The target was the HipA N-terminal subdomain 1 domain-containing protein from Acinetobacter.

Target sequence: MSEQKYHWYLIGYTFNDKSNNGNTRNFSIQLPLETFLPPVSKSKLNELSIIGAEWIQKNDPATQPENLFAISICYLGEMTQSQFNA

Starting nanobody sequence: EVQLLESGGGEVQPGGSLRLSCAASGFTFSDYTMSWYRQAPGKQREWVSTILTRGMTYYAESVKGRFTISRDNAKNTLYLQMSSLRAEDTAVYYCARLRPTGSGNSPIVATVWGQGTLVTVKP

Here is the predicted structure of the unmutated complex.
């Protein structure tokens, strides 16, 4: 049984942290998708931004993010989770 | 047992306003990102707006500045305040509970849908 392959992306985000005087903060996520993402319309950018907002709420609950959006998309290639972790 | 029930649709003149509501039951509403979608006759369902659990909001370009999404977690209710309505806003509006990752061509997938409420903006 072959392992599922994904298109892997490194997505960069920016936001202003209301809990820290509105200072700008950045983070990135490693995002596996079943399909090739391009072309990337404004609609796709909104979807990516929502994913980042979900991530920061879950992983850093002390933040109070505002104006969170995706600022970079880096394609890492097509590979399995095992290959990505190698 | 998970249910989403939309209400507030109706007929309205161009430039008018409506407030849609979505009553949620069968799950912990405050734990989920929620969205509005709409589907005009003969067209594909399109995303309208999303509100996250801690209140961040996102809007489709076509409705930005005219629609406001909100939620009342104590009442398990999602809202869409629509203003400056146009004929192209005529559609069935659906409440949806989101899953943050998905399959297919979209990174975000709605996992539960309401039955919809019709909004008609007269020509």
């Amino acid at each position: 049984m072959s392992e599922q392959k994904y298109h892997w992306y490194l997505i960069g985000y920016t936001f202003n942290d209301k809990s820290n005087n509105g200072n700008t903060r950045n983070f990135s996520i490693q995002l596996p998708l079943e399909t090739f993402l391009p072309p990337v319309s404004k609609s796709k950018l909104n979807e990516l931004s929502i994913i980042g907002a979900e991530w920061i709420q879950k992983n850093d609950p002390a933040t109070q993010p505002e104006n969170l959006f995706a600022i970079s998309i880096c394609y890492l290639g097509e590979m399995t989770q095992s290959q990505f972790n190698a | 047992e998970v249910q989403l029930l939309e209400s507030g649709g109706g007929e309205v003149q161009p430039g008018g306003s409506l407030r849609l509501s979505c009553a949620a039951s069968g799950f912990t509403f405050s734990d989920y990102t929620m969205s509005w979608y709409r589907q005009a006759p003969g067209k594909q369902r399109e995303w309208v707006s999303t509100i996250l659990t801690r209140g961040m909001t996102y809007y489709a370009e076509s409705v930005k500045g005219r629609f406001t999404i909100s939620r009342d977690n104590a009442k398990n209710t999602l809202y869409l305040q629509m203003s400056s309505l146009r004929a192209e806003d005529t559609a069935v509006y659906y409440c949806a509970r989101l899953r943050p990752t998905g399959s297919g061509n979209s990174p975000i997938v709605a996992t539960v849908w309401g039955q919809g409420t019709l909004v008609t903006v007269k020509p």

All structures and binding effects described here were computed rather than measured.

## Step 1: Thr33Lys, Leu52Thr and Gly104His

In the starting binder, Thr33 in CDR1 hydrogen-bonded to target Glu54, Leu52 in CDR2 lay against target Ala53, Glu54 and Gln57, and the backbone of Gly104 in CDR3 bonded to target Thr35. For this variant, the interface was predicted to bind far worse, so the starting design was kept. No reliable pose emerged to show which edit was responsible.

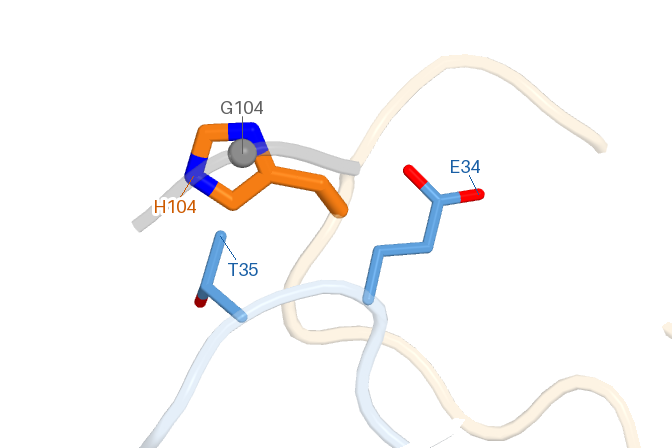
Gly104His near target Glu34 and Thr35, with the old residue gray, the new one orange and target residues blue. Here and below, any dashes link polar atoms that lie close in one sampled model; some don't hold up in repeat predictions, and the text doesn't count them.

## Step 2: Arg54Ile and Tyr58Val

Both CDR2 residues hydrogen-bonded to the target's backbone, Arg54 at Pro61 and Thr63, and Tyr58 at Leu68. Arg54 also contacted target Gln57, while Tyr58 covered target Ser49, Ile50 and Ala53. The pair probably impaired predicted binding severely and was dropped. The pose was uncertain, but neither new side chain can form hydrogen bonds.

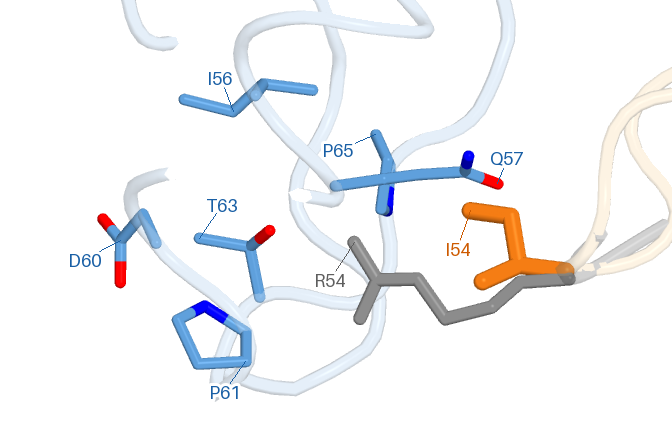
Arg54Ile laid onto the earlier pose, near target Gln57, Pro61 and Thr63.

## Step 3: Thr53Ser and Met56Gly

In CDR2, Thr53 hydrogen-bonded to target Gln57, and Met56 rested on target Ala53 and Pro65. Predicted binding deteriorated sharply versus the best design so far. The variant could not be placed with confidence; glycine may have cost packing and loosened the loop.

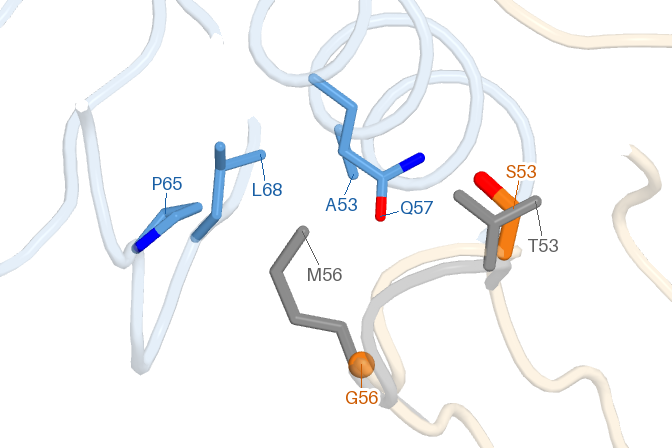
Met56Gly and Thr53Ser laid onto the earlier pose, near target Ala53, Gln57 and Pro65.

## Step 4: Thr33Lys and Leu52Arg

Binder Thr33 and Leu52 both touched target Glu54. With these edits, the modelled association seemed to deteriorate greatly, and no dependable pose was found. Positive charges beside a glutamate look attractive, but long side chains also need room, which this helix face may not have offered.

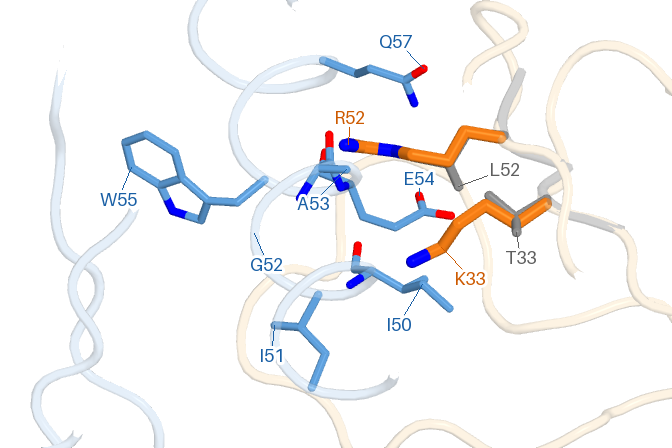
Leu52Arg and Thr33Lys laid onto the earlier pose, near target Ala53, Glu54 and Gln57.

## Step 5: Met56Phe, Tyr58Trp and Ile108Leu

Binder Met56 and Tyr58 shared target Ala53, while Ile108 in CDR3 leaned on target Glu47, Ile50 and Ile51. Predicted binding under these edits was impaired. The hydrophobic character was retained, so shape may have mattered, but the pose was too uncertain to tell.

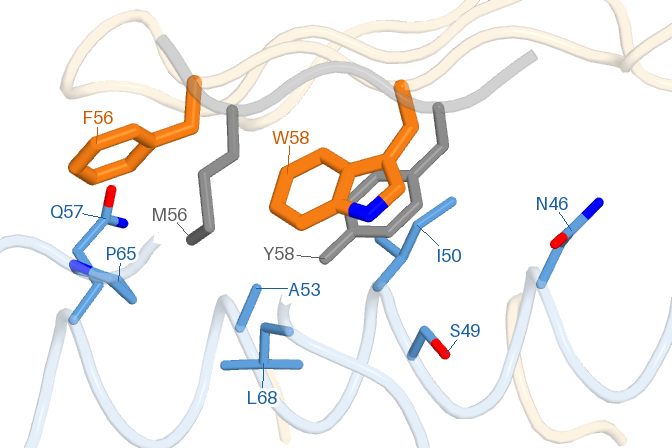
Tyr58Trp and Met56Phe near target Ile50, Ala53, Pro65 and Leu68.

## Step 6: Met56Ser, Ser103Thr and Ser106Thr

Binder Met56 lay on target Ala53 and Pro65; in CDR3, Ser103 grazed target Glu34 and Ser106 hydrogen-bonded to target Glu47. Per the model, the edits probably lowered affinity. The binder adopted a different pose, with Ser56 lacking a steady partner and Thr103 and Thr106 only brushing target Lys58 and Pro32, respectively. Those light touches apparently did not repay the lost contacts.

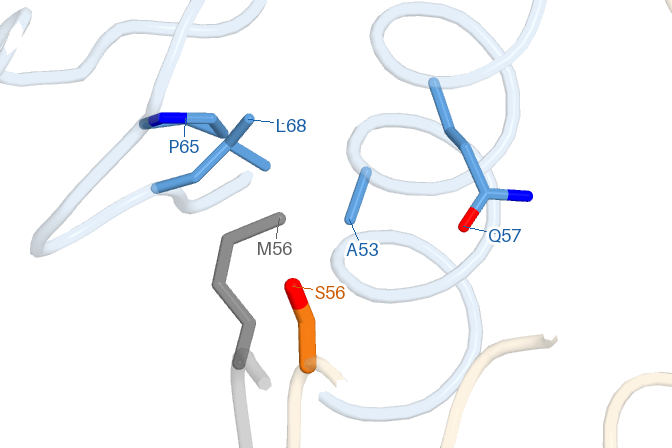
Met56Ser near target Ala53, Gln57, Pro65 and Leu68.

## Step 7: Leu52Tyr, Pro100Ser and Ile108Glu

Binder Leu52 and CDR3 Pro100 both met target Glu54, and Ile108 sat against target Glu47, Ile50 and Ile51. The variant was predicted to bind far worse. It had no trustworthy pose, though a glutamate would plausibly suit neither the acidic nor the hydrophobic neighbours of the old isoleucine.

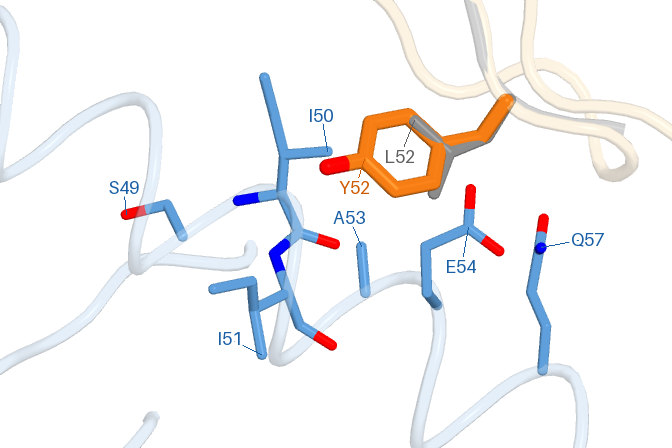
Leu52Tyr laid onto the earlier pose, near target Ala53, Glu54 and Gln57.

## Step 8: Met56Thr, Tyr58Phe and Ser106Thr

Binder Met56 packed against target Ala53 and Pro65, while Tyr58 and Ser106 hydrogen-bonded to target Leu68 and Glu47, respectively. These edits probably impaired modelled binding, leaving the starting design still ahead. In a shifted pose, Phe58 kept its packing but lacked the hydrogen bond, Thr56 only skimmed target Pro65, and Thr106 moved to target Glu34. Lost polar contacts and thinner packing may explain the decline.

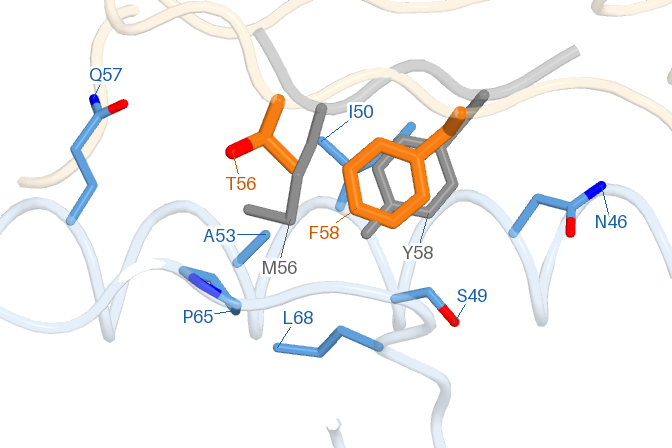
Tyr58Phe and Met56Thr near target Ile50, Ala53, Pro65 and Leu68.

## Step 9: Thr57Ile, Pro100Leu and Pro107Val

Thr57 in CDR2 had no steady target contact. In CDR3, Pro100 touched target Glu54, and Pro107 touched target Glu47 and Ile51. Predicted binding improved greatly over the best design so far, and all three edits were carried forward.

The pose shifted. Leu100 spread over target Ile51, Glu54 and Trp55, its backbone bonding to target Lys58. Val107 packed against target Ile29 and Trp55 and made a backbone-to-backbone hydrogen bond with Gln30 in a target strand. Binder framework Tyr37 gained a bond to target Glu47, CDR2 lost some contacts with target Gln57, and Ile57 remained unengaged. Proline restricts the backbone and lacks an amide hydrogen, so replacing it may have let CDR3 pair with the strand while covering hydrophobic surface. No edit was tested alone.

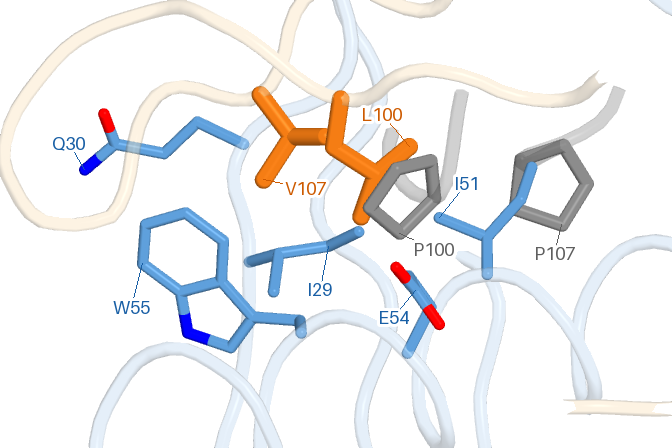
Pro107Val and Pro100Leu near target Ile29, Gln30, Ile51 and Trp55, with the old binder laid onto the new pose.

## Step 10: Leu100Tyr and Val107Ser

Binder Leu100 and Val107 both packed against target Trp55, and Val107 also held the strand. With these edits, the computed association seemed much weaker, and they were dropped. The pose moved, leaving Tyr100 on target Ile51 alone and Ser107 just reaching target Glu47. A bulky ring and a small polar residue apparently could not reproduce the fit around the tryptophan.

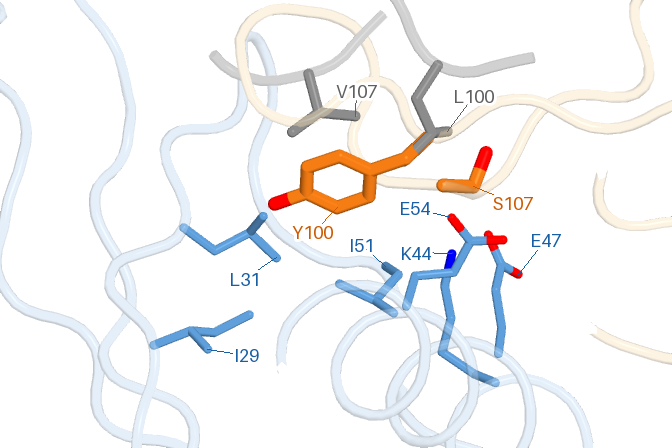
Leu100Tyr and Val107Ser near target Ile29, Glu47 and Ile51, with the old binder laid onto the new pose.

## Step 11: Leu52Asn, Tyr59Arg and Leu100Glu

In CDR2, Leu52 touched target Ala53 and Tyr59 grazed target Asn46, while CDR3 Leu100 covered target Ile51, Glu54 and Trp55. Predicted binding under these edits was severely impaired. No pose was convincing, but placing a negative charge on hydrophobic surface beside target Glu54 was a likely liability.

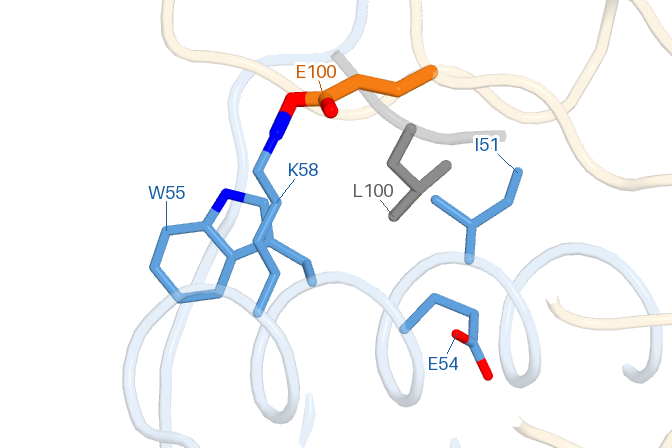
Leu100Glu near target Ile51, Glu54, Trp55 and Lys58.

## Step 12: Arg99Gly and Ile108Arg

In CDR3, Arg99 had no lasting target contact, and Ile108 now only brushed target Pro32. Per the model, the pair probably boosted affinity, and both edits were kept. Arg108 packed against target Tyr6 and Pro32 and hydrogen-bonded to target Tyr6 and Gln81, although binder Asn105 lost a bond to target Ser28. Arginine's reach and polar tip seemed to suit this site. Gly99 made no steady contact but could have contributed through loop shape.

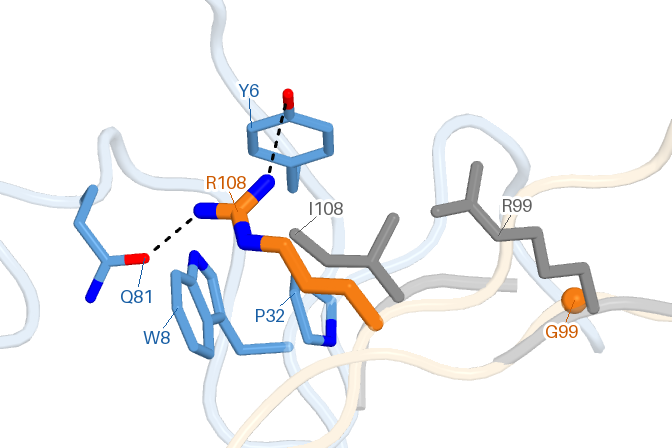
Ile108Arg and Arg99Gly with target Tyr6, Trp8, Pro32 and Gln81.

## Step 13: Leu52Phe, Arg54Val and Gly104Asp

Binder Leu52 rested on target Ala53, Arg54 bonded to the backbone of target Pro61 and Thr63, and the Gly104 backbone bonded to target Trp55. For this variant, the interface was predicted to bind far worse. As in step 2, a variant lacking Arg54 had no reliable pose, though the accompanying edits prevented singling it out.

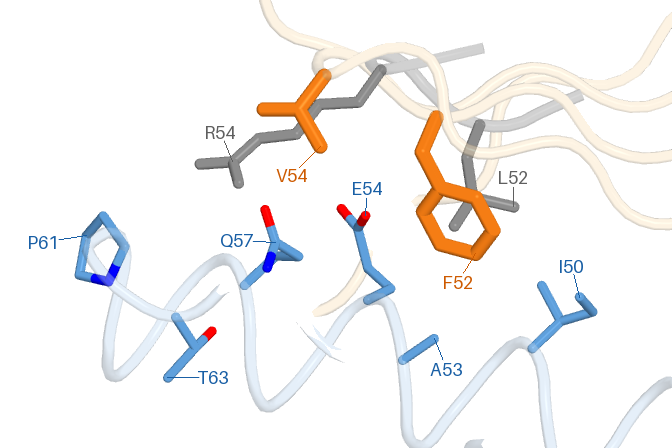
Arg54Val and Leu52Phe near target Ala53, Gln57, Pro61 and Thr63.

## Step 14: Thr101Met and Ser106Asn

In CDR3, Thr101 lightly touched target Trp55, and Ser106 hydrogen-bonded to target Gln30. The edits probably impaired predicted binding and were set aside. Met101 found no steady partner, and Asn106 exchanged the hydrogen bond for packing against target Trp8, perhaps a poor trade.

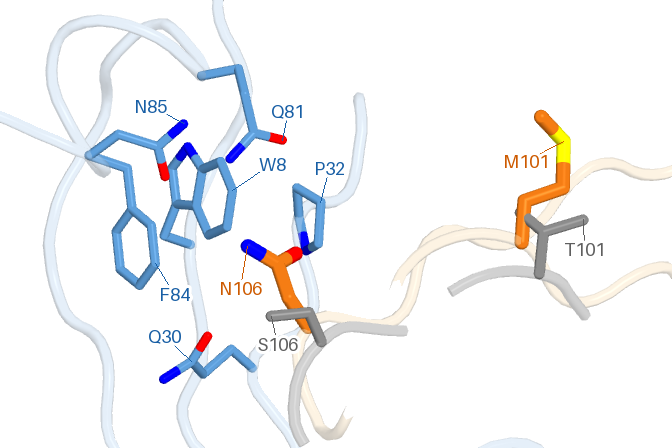
Ser106Asn and Thr101Met with target Trp8, Gln30 and Pro32.

## Step 15: Leu100Phe, Val107Leu and Arg108Ile

Binder Leu100 and Val107 shared target Trp55, Val107 paired with target Gln30, and Arg108 reached target Tyr6, Pro32 and Gln81. Modelled binding deteriorated greatly versus the best design so far. The pose shifted, with all three new residues on target Ile51 and its neighbours and none retaining those earlier contacts. Hydrophobic packing along the helix apparently could not replace them.

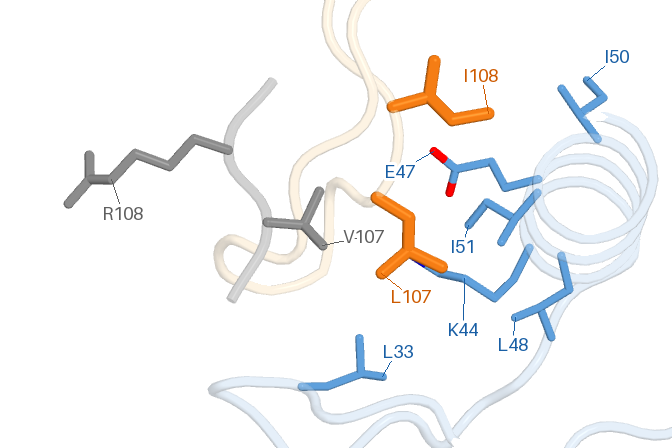
Val107Leu and Arg108Ile near target Leu33, Glu47, Ile50 and Ile51, with the old binder laid onto the new pose.

## Step 16: Arg108Tyr and Val109Phe

Binder Arg108 hydrogen-bonded to target Tyr6 and Gln81, and its neighbour Val109 sat on target Ile51. With two aromatic replacements, the predicted association seemed to deteriorate sharply. The rings may have crowded the interface, but the uncertain pose left the cause open.

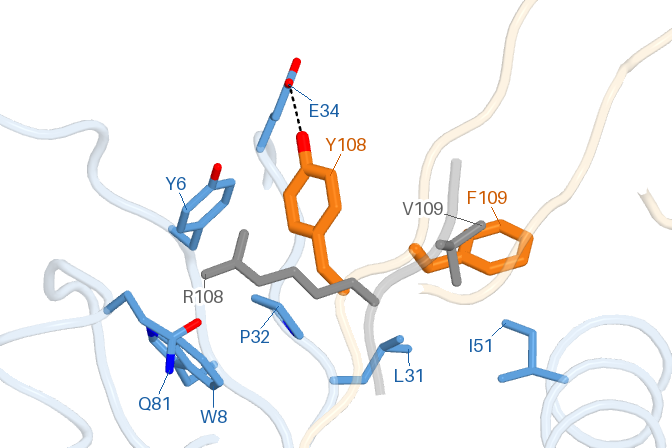
Arg108Tyr and Val109Phe near target Tyr6, Pro32, Ile51 and Gln81.

## Step 17: Thr50Val and Leu100Met

Thr50 in CDR2 touched target Ile50, while Leu100 covered target Ile51, Glu54 and Trp55. Computed binding under these edits was strongly impaired. Both replacements kept those packing partners, but Met100 lacked the backbone bond to target Lys58, and binder Trp47 and Arg54 lost contacts. Others formed elsewhere, so the contacts did not fully explain so large a drop.

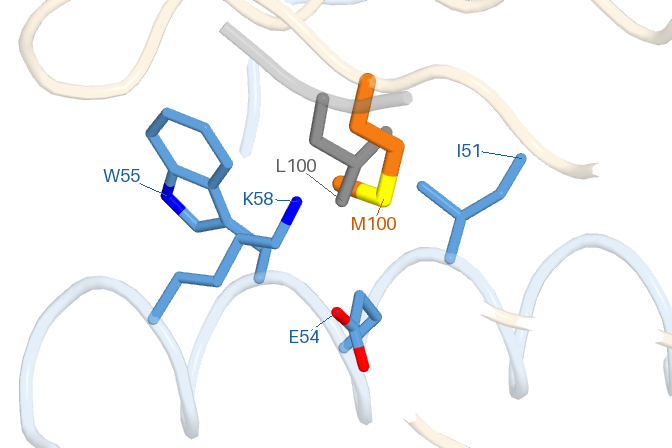
Leu100Met near target Ile51, Glu54, Trp55 and Lys58.

## Step 18: Ser106Thr and Ala110His

In the design from step 12, Ser106 hydrogen-bonded to target Gln30, and Ala110, also in CDR3, had no steady partner. Per the model, these edits probably raised affinity, and both were carried forward. Thr106 kept the bond and added packing against target Trp8 and Pro32. His110 stayed unengaged, and binder Gly104 lost its bond to target Trp55.

Threonine retains serine's hydroxyl and adds a methyl group, a plausible source of the gain, although it was not tested alone. Ser106Thr had also appeared in the poorer variants of steps 6 and 8, with other edits and before CDR3 engaged target Gln30, so its value may have depended on context.

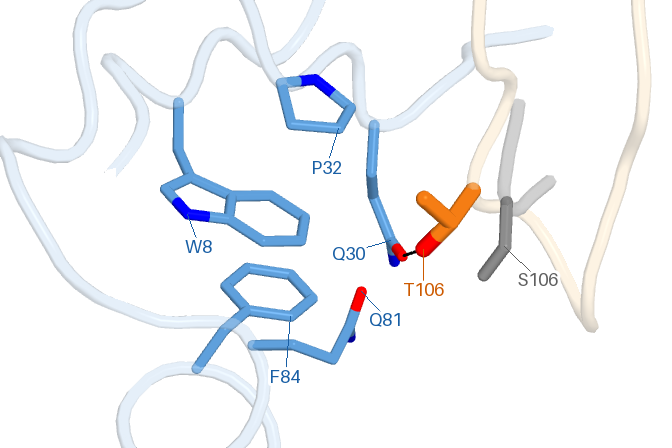
Ser106Thr near target Trp8, Gln30 and Pro32.

## Step 19: Thr50Leu, Thr106Gln and Arg108Ile

Binder Thr50 touched target Ile50, Thr106 met target Trp8, Gln30 and Pro32, and Arg108 held target Pro32 and Gln81. The variant was predicted to bind far worse and was dropped. Leu50 kept its partner and Gln106 bonded to target Gln30 and Gln81, but Ile108 only skimmed target Pro32, and binder Tyr37 and Arg54 lost bonds to target Glu47 and Thr63, respectively. These losses probably outweighed the new contacts.

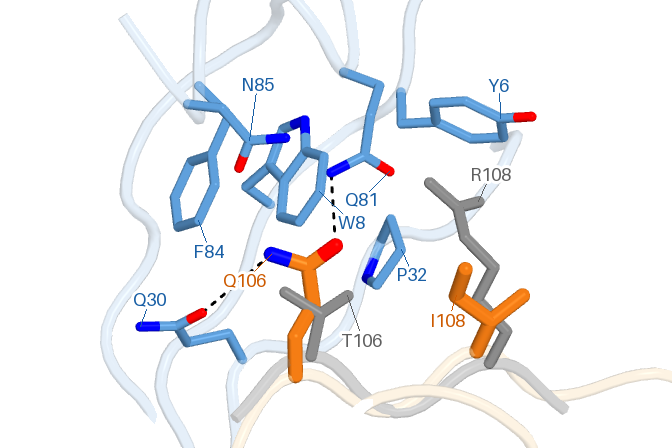
Thr106Gln and Arg108Ile near target Trp8, Gln30, Pro32 and Gln81.

## The resulting design

The best design overall came from step 18 and was predicted to bind far better than the start, with a confidently modelled interface. It carried Thr57Ile, Arg99Gly, Pro100Leu, Ser106Thr, Pro107Val, Ile108Arg and Ala110His.

Final sequence: EVQLLESGGGEVQPGGSLRLSCAASGFTFSDYTMSWYRQAPGKQREWVSTILTRGMIYYAESVKGRFTISRDNAKNTLYLQMSSLRAEDTAVYYCARLGLTGSGNTVRVHTVWGQGTLVTVKP

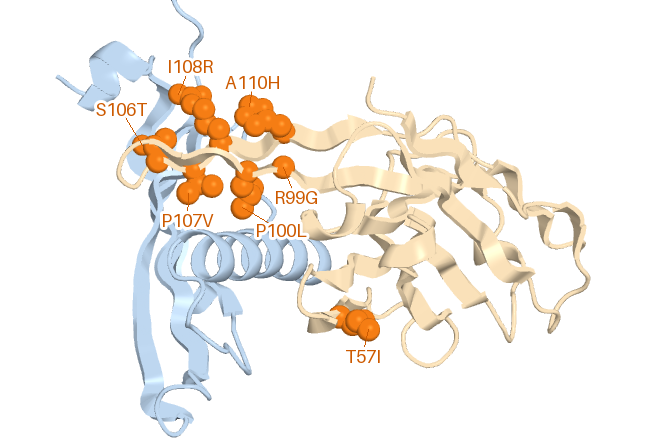
The whole final complex, with the target pale blue, the binder pale orange and side chains that differ from the start as orange spheres.

## What the target wanted from a binder

The predictions favored a CDR3 that bridged the target's helix and strands. That meant leucine at binder position 100 against target Ile51, Glu54 and Trp55, and a compact valine at 107 against target Ile29 and Trp55, its backbone paired with target Gln30. In this pose they favored threonine at 106, offering both a hydrogen bond and packing, and a long, polar-tipped arginine at 108 reaching target Pro32 and Gln81. The edits at binder positions 57, 99 and 110 made no steady contacts, and their contributions remained unknown.

The predictions also favored keeping the binder's existing supports: Trp47, Thr50 and Tyr58 around target Ile50, Leu52 and Met56 on target Ala53, and Arg54 at the backbone of the target loop. Binder Thr33, Tyr37 and Glu61 supplied polar links to target Glu54, Glu47 and Lys42, respectively.

They disfavored variants that changed the contacting CDR2 residues, replaced Leu100 with an aromatic, acidic or methionine side chain, or gave up Val107 or Arg108. Because the edits always came in groups, these cautions applied most firmly to the combinations tried.